User: The target is a histidine triad (HIT) family protein from Propionibacteriales.

Target sequence: MWRSHEPAGYVCPFCVLLAGGSTPISTPDNVVYRDVATAVIVSPHWWETNPGILLVVPIDHVEHLYVLPDALTGPLLATCRRAARALVETEHCEGTSLRQHNEPAGSQDVWHLHLHVIPRWIGDAFNQGEHRLRPVTLADQHAFAARVREAACWRDNIGPW

Starting minibinder: MLDELELYDKLAERVKEFFEKIGVEVSEDGLDNAAIYAQAVVTPEGELIVNKGAALRDVELTEEEQEEYEQIYKEFYEELKEAYAQ

Modelled complex:
Amino acid sequence: MWRSHEPAGYVCPFCVLLAGGSTPISTPDNVVYRDVATAVIVSPHWWETNPGILLVVPIDHVEHLYVLPDALTGPLLATCRRAARALVETEHCEGTSLRQHNEPAGSQDVWHLHLHVIPRWIGDAFNQGEHRLRPVTLADQHAFAARVREAACWRDNIGPW
Amino acid sequence: MLDELELYDKLAERVKEFFEKIGVEVSEDGLDNAAIYAQAVVTPEGELIVNKGAALRDVELTEEEQEEYEQIYKEFYEELKEAYAQ
């Protein structure tokens, strides 16, 4: 049995958003893609040098990578691919990075597995020592969500289920 | 009136002060800042629920401390809603 860090009575912000609730800084309008197993949500926090972060999550509540069911591994990576292609199409980034965190020592702070899909540009200093996630306004989040929704990749590859 | 980004900064400052008051060490890294904003959810009925974050997961708060912590997020949310209405 793997370690668990979520506190008793935890109300997961991703589960709430996917059910139509909100957080003080995010709303369901930030959910830009959903199939039977996974969703893509605009992050309310971006690195200033790399604006426009997408989060890929399993719809089922899975705390971290160690307990991810085998059946979800393929769907999650496929959805990361859709999200990365969407960023290239709409934000014109020159590359993308994936980042996923497990446990407090691994920098996990929300107890629902989420992969960051991060737009990159040559020289963006993403790997430099000032990697601060900053909250962004709801208006900026929603404008980004609206742009990302227009990517063709969501439509052509959405699973029927 | 404070704008949305100023309200975000105010919340982070208030939560850090609360942690220091109760003797909980908080990392200076941006992870703690992101975690601060992820602690509250709003149900479809409009109820604000505040989770314990990583820093508090093994901390038992007194009833008074719990109420103070929740009030910080309630005030943030109310001020933020006013800012959204502008």
């Amino acid at each position: 049995m793997w370690r668990s860090h979520e506190p008793a009575g935890y109300v997961c912000p991703f589960c709430v958003l996917l059910a139509g609730g909100s957080t003080p800084i995010s709303t369901p309008d930030n959910v830009v893609y959903r199939d039977v197993a996974t969703a893509v949500i605009v992050s309310p926090h971006w690195w200033e040098t790399n604006p426009g972060i997408l989060l890929v999550v399993p719809i089922d509540h899975v705390e971290h990578l160690y307990v991810l069911p085998d059946a979800l591994t393929g769907p999650l990576l496929a959805t990361c691919r859709r999200a990365a292609r969407a960023l290239v199409e709409t934000e014109h980034c020159e590359g993308t990075s994936l980042r996923q965190h497990n446990e407090p020592a691994g920098s996990q702070d929300v107890w629902h597995l989420h992969l960051h899909v991060i737009p990159r540009w040559i020289g963006d200093a993403f790997n430099q020592g000032e990697h601060r996630l900053r909250p962004v306004t709801l208006a900026d989040q929603h404008a980004f969500a609206a742009r990302v929704r227009e990517a063709a990749c969501w439509r052509d590859n959405i699973g029927p289920w | 009136m404070l704008d949305e980004l100023e309200l975000y900064d105010k919340l982070a400052e208030r939560v850090k002060e609360f942690f220091e008051k109760i003797g909980v060490e908080v990392s200076e890294d941006g992870l703690d800042n992101a975690a601060i904003y992820a602690q509250a959810v709003v149900t479809p009925e409009g109820e604000l629920i505040v989770n314990k974050g990583a820093a508090l997961r093994d901390v038992e708060l007194t009833e008074e401390e719990q109420e103070e912590y929740e009030q910080i997020y309630k005030e943030f949310y109310e001020e933020l809603k006013e800012a959204y209405a502008q």

Advisor: All structures and binding outcomes discussed here come from computation rather than measurement.

User: Binder A40, in the first strand, rests against target P24. What does A40I do?

Advisor: Predicted binding is greatly reduced. I40 still touches P24 and binder A54 reaches target P104, but binder Y37 and F76 both lose target I25. A bulky, branched side chain probably crowds this spot and shifts its neighbours. The starting sequence remains the working design.

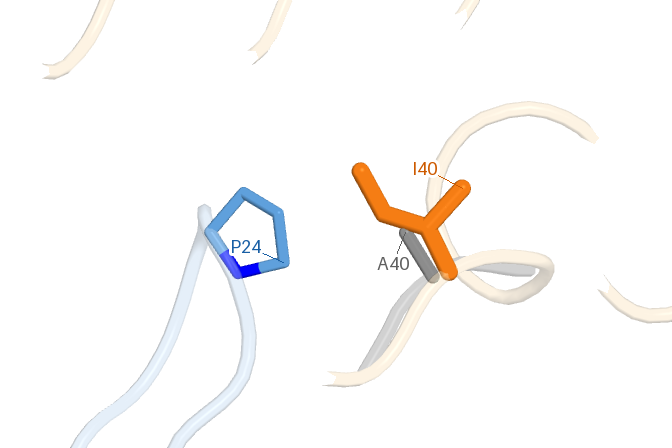
Binder mutation A40I beside target P24, with the old side chain in gray, the new one in orange and target residues in blue. Each close-up shows one of several predicted models, with close polar atoms joined by dashes; the text counts only contacts that most of the models share.

User: Binder Y84, in the third helix, hydrogen-bonds to the backbone of target P24 and leans on L138. What about Y84L?

Advisor: Predicted binding is essentially unchanged, so the mutation is not kept. Leucine cannot form the hydrogen bond and only grazes L138. Binder F76 also loses target I25, and binder D32 comes near the similarly charged target D109. That these changes cost so little suggests the tyrosine's contacts are dispensable.

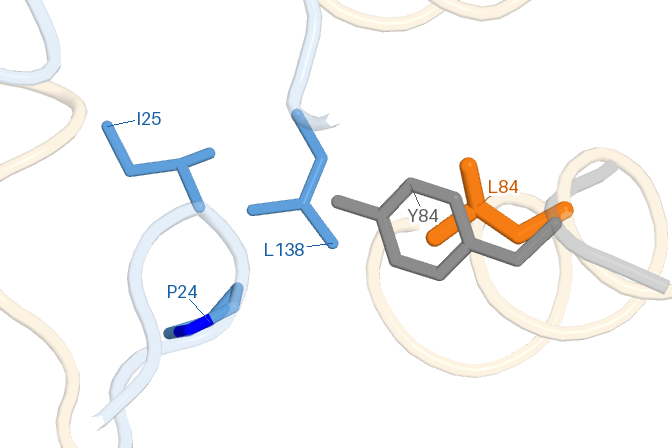
Y84L with target P24, I25 and L138.

User: Binder V42, in the first strand, shares a backbone hydrogen bond with target S22 and lies against S22 and T23. How does V42A fare?

Advisor: It is predicted to impair binding severely and is dropped. The backbone bond survives, but the other contacts with S22 and T23 vanish. Binder A35 loses target D109, and binder F76 loses target I25. Valine favors strands and covers more surface than alanine, so its shape probably supports this backbone pairing.

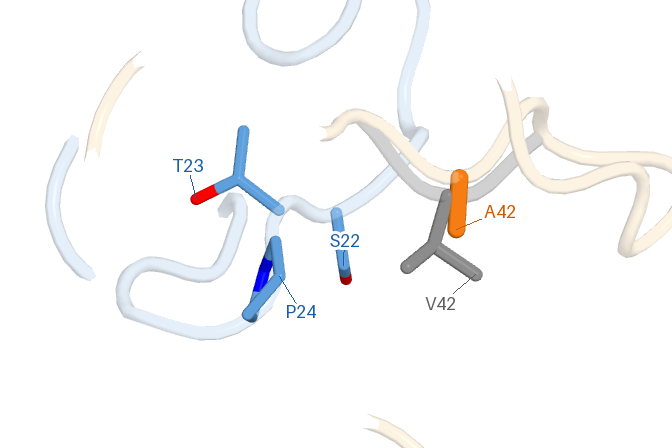
V42A with target S22, T23 and P24.

User: Binder L31, in the second helix, touches target S107, while V41, in the first strand, nestles against target V11, P13 and V16. What happens with L31Y/V41R?

Advisor: Predicted binding is sharply reduced, and the working design stays. The binder cannot be placed reliably on the target, so there are no new contacts to interpret. A long, charged arginine plausibly suits that nonpolar patch poorly, though the tyrosine could also contribute.

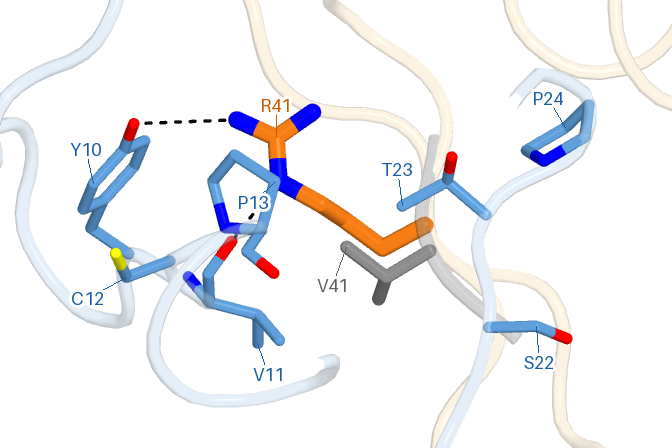
V41R with nearby target residues, including V11, P13, S22 and T23.

User: Binder Y8, in the first helix, contacts target I25 and P135, and A34, in the second, contacts target H45. What is the result of Y8D/A34F?

Advisor: The pair is predicted to impair binding and is set aside. D8 retains only P135, while F34 touches target D109 instead of H45. Among other shifts, binder V42 and L48 gain target P24, and binder F76 loses I25. Replacing an aromatic ring with a short acid beside nonpolar residues may be costly, but so may the added bulk at position 34.

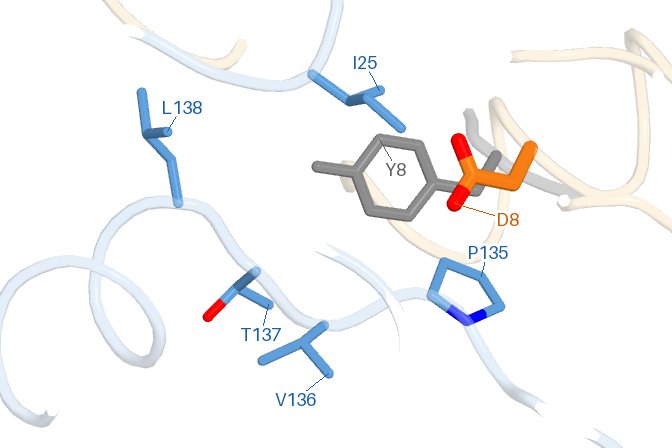
Y8D with target I25 and P135 through L138.

User: Binder Y37, in the second helix, touches target I25, H45 and P135. Binder Y77, in the third, touches target P24. What about Y37M/Y77W?

Advisor: Predicted binding is improved, and this variant becomes the working design. M37 contacts P24 and I25, giving up H45 and P135, while W77 stays on P24. Binder V42 and L48 also reach P24, although F76 loses both P24 and I25, and P44 loses target G21. Flexible methionine may fit more easily, and tryptophan offers the proline a broader aromatic face. Either mutation, or both, could be responsible.

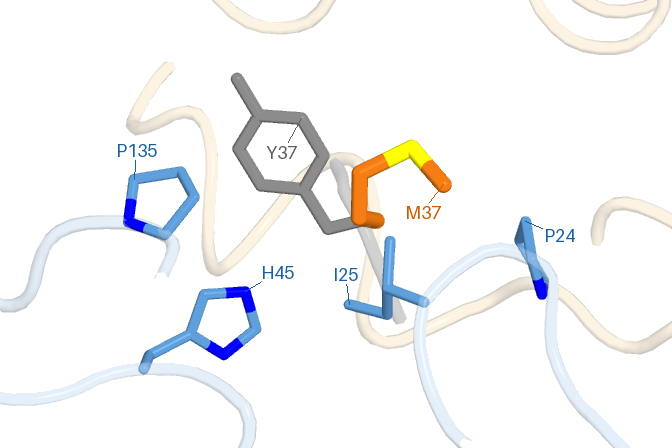
Y37M with target P24, I25, H45 and P135.

User: Binder L11, in the first helix, has no lasting contact with the target. What does L11A do?

Advisor: It is predicted to improve binding and joins Y37M/Y77W in the working design. A11 does not engage the target either, but binder L5 gains target V136, and binder Y8 now touches and hydrogen-bonds to target H45. Meanwhile, binder M37 loses target I25, and V42 and L48 slip away from P24. The effect appears indirect: a smaller side chain may let the first helix settle into a better position.

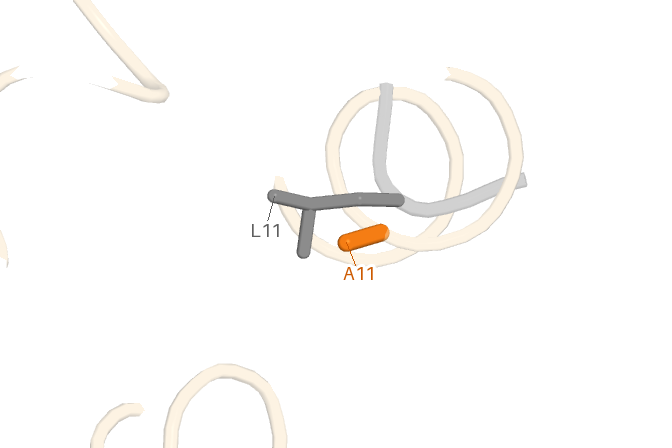
L11A, with no target residue near enough to show.

User: Binder E4, in the first helix, sits against target T137 and hydrogen-bonds to the backbone of L138. How does E4L compare?

Advisor: Predicted binding is reduced, so E4 stays. L4 touches target P135, V136 and T137 but cannot make the hydrogen bond. Binder L5 loses V136 and T137, Y8 loses target I25, and binder D32 approaches target D109, another acid. The glutamate probably anchors the helix in a way that extra nonpolar contact cannot replace.

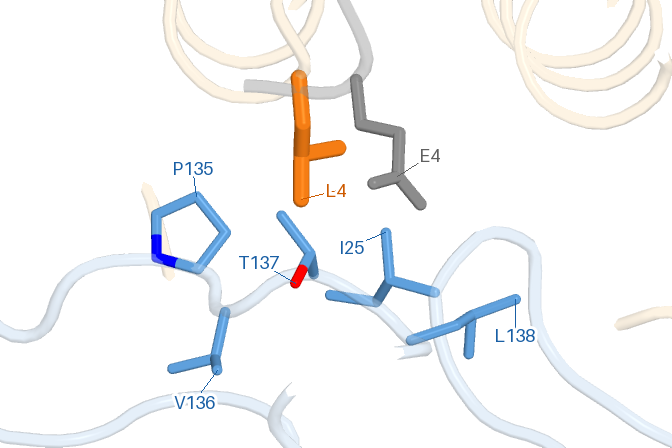
E4L with target I25 and P135 through L138.

User: Binder N51, in a loop, touches target Y10 and V11 and hydrogen-bonds to the V11 backbone. Binder Y84 still meets target P24 and L138. What about N51E/Y84I?

Advisor: Together they are predicted to impair binding, and neither is adopted. E51 keeps Y10 and the hydrogen bond but otherwise loses V11, while I84 makes no persistent contact. Binder Q39 gains a hydrogen bond to the backbone of target D109, and F76 regains target I25. Since Y84L was tolerated, the longer, charged E51 is a suspect, but isoleucine suits helices less well than leucine and cannot be cleared.

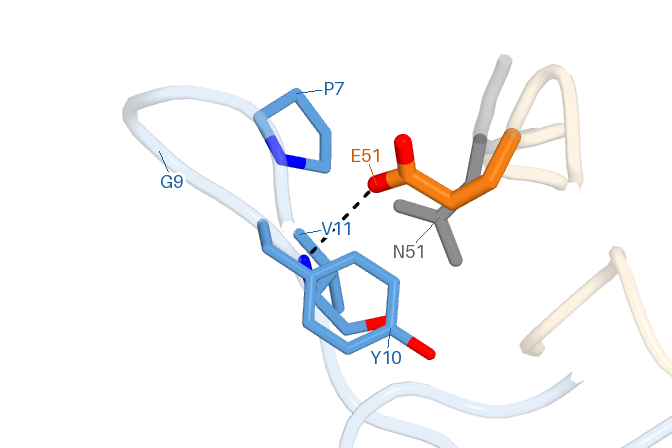
N51E with target P7, G9, Y10 and V11.

User: Binder G30, in the second helix, just brushes target L133, and L80, in the third, rests on target P24. What happens with G30L/L80E?

Advisor: Predicted binding is heavily reduced, and the variant is discarded. Neither new residue holds a contact with the target, and binder Y84 loses its hydrogen bond to P24. Glutamate probably disrupts the nonpolar surface around the proline, although leucine might also fit badly where there was only glycine.

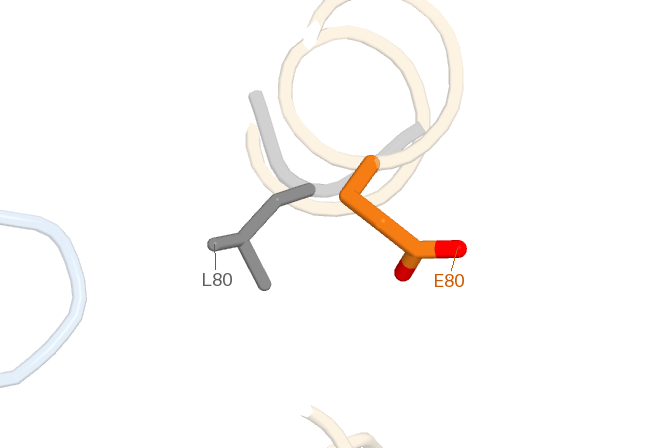
L80E, shown by laying the previous binder onto the new pose, with no target residue near enough to draw.

User: Binder L48, in the second strand, is only just in contact with target P24. What about L48I?

Advisor: Predicted binding stays about level, and L48 is retained. I48 meets P24 more fully, as does binder V42. Binder Q39 hydrogen-bonds to the backbone of target D109, and A54 reaches target P104. However, binder P44 loses target G20 and G21, and N51 loses some contact with target V11. The gains and losses may simply cancel.

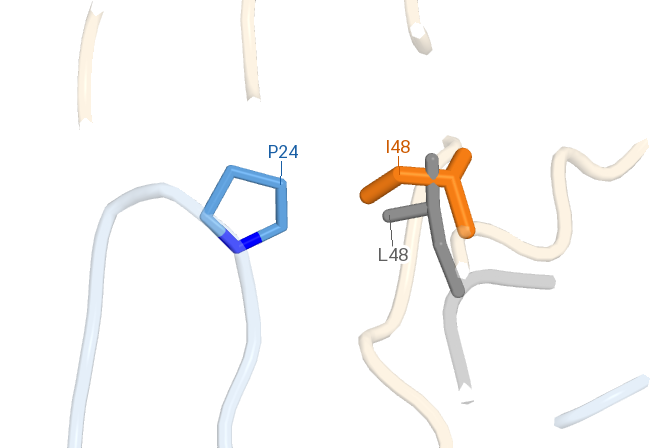
L48I beside target P24.

User: Binder L31 now lightly touches target D109 and L133, while binder A40 still rests against target P24. What does L31R/A40S do?

Advisor: The pair leaves predicted binding much the same and is not carried forward. R31 contacts target S107 but lies near the positive charge of target R99. S40 only skims target T23 and P24. Serine may be tolerated because, unlike isoleucine, it is small, though the two mutations could be offsetting each other.

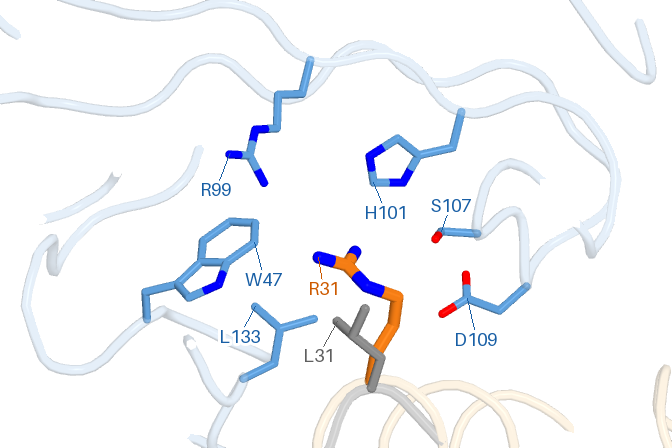
L31R with nearby target residues, including R99, S107, D109 and L133.

User: In the current working design, binder Y84 hydrogen-bonds to the backbone of target P24 and touches L138. How does Y84L fare in this setting?

Advisor: Predicted binding is again unchanged, and Y84 stays. L84 gives up the hydrogen bond and has only faint contact with L138, while binder F76 picks up target I25. Similar outcomes in two backgrounds suggest that this bond contributes little.

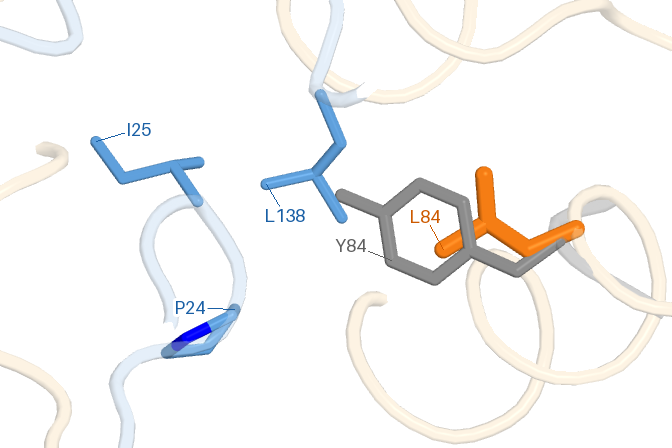
Y84L in the updated design, with target P24, I25 and L138.

User: Binder A34 lies against target H45. What about A34K?

Advisor: There is no appreciable change in predicted binding, so the working design stands. K34 keeps H45, reaches target L133 and forms a salt bridge with target D109. The cost of immobilizing a flexible lysine and stripping water from the charges may cancel the benefit.

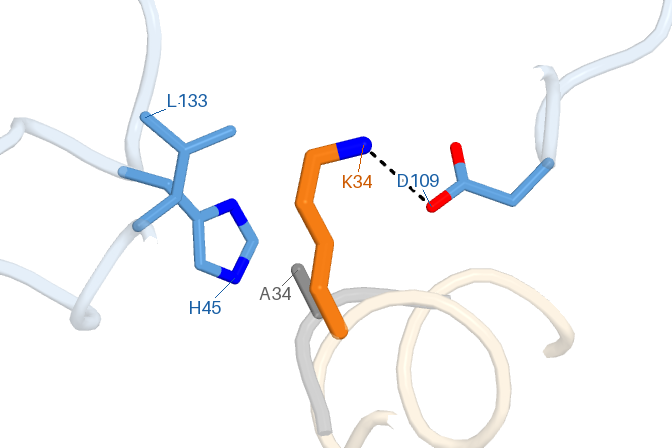
A34K with target H45, D109 and L133.

User: Binder V41 contacts target V11, P13 and V16. Binder V42 contacts target S22 and T23 and pairs with the S22 backbone. What happens with V41F/V42Y?

Advisor: This variant is predicted to impair binding greatly and is not kept. F41 retains all three contacts and adds T23, whereas Y42 keeps only the backbone bond. Binder A40 loses target P24, and N51 loses some contact with target V11. Two large rings probably keep the strand from lying snugly, though their separate effects are unknown.

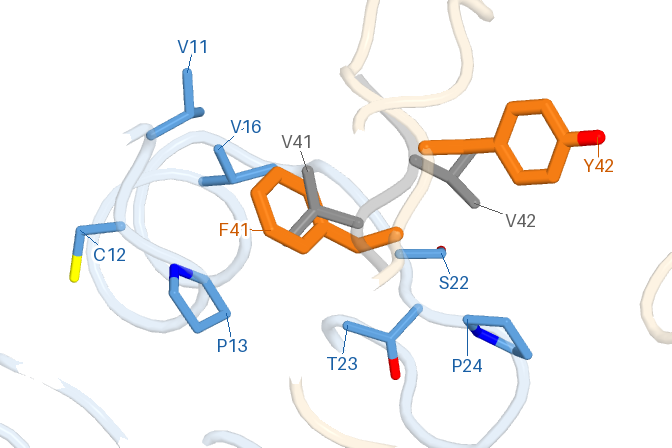
V41F/V42Y with nearby target residues, including V11, P13, V16, S22 and T23.

User: Which design is best overall?

Advisor: The working design with L11A/Y37M/Y77W is best. Its predicted binding is greatly improved over the start, and its interface is modelled with confidence.

Final sequence: MLDELELYDKAAERVKEFFEKIGVEVSEDGLDNAAIMAQAVVTPEGELIVNKGAALRDVELTEEEQEEYEQIYKEFWEELKEAYAQ

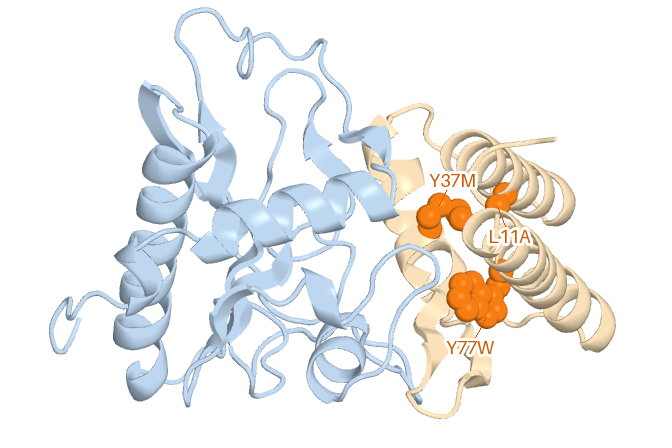
The final complex, with the target in pale blue, the binder in pale orange and side chains that differ from the start as orange spheres.

User: What does this target want from a binder?

Advisor: The predictions favor a compact strand against the target, with a small residue at binder position 40 beside target P24, V41 against target V11, P13 and V16, and V42 pairing with target S22. They also favor nonpolar cover for P24 from binder F76, W77 and L80, with W77 supported only in combination with M37.

In the binder's first helix, they favor a small residue at 11, E4 hydrogen-bonding to the backbone of target L138, and an aromatic at 8 against target I25, H45 and P135. Binder N51 is worth keeping beside target Y10 and V11. The evidence for positions 8, 41, 51 and 80 comes only from paired mutations.

The predictions argue against bulk at binder position 40, shrinking V42 and removing E4's hydrogen bond, and more tentatively against large rings at 41 and 42 or charges facing the nonpolar patches. Binder positions 34, 48 and 84 tolerate some change, but adding a salt bridge or contact there need not improve predicted binding.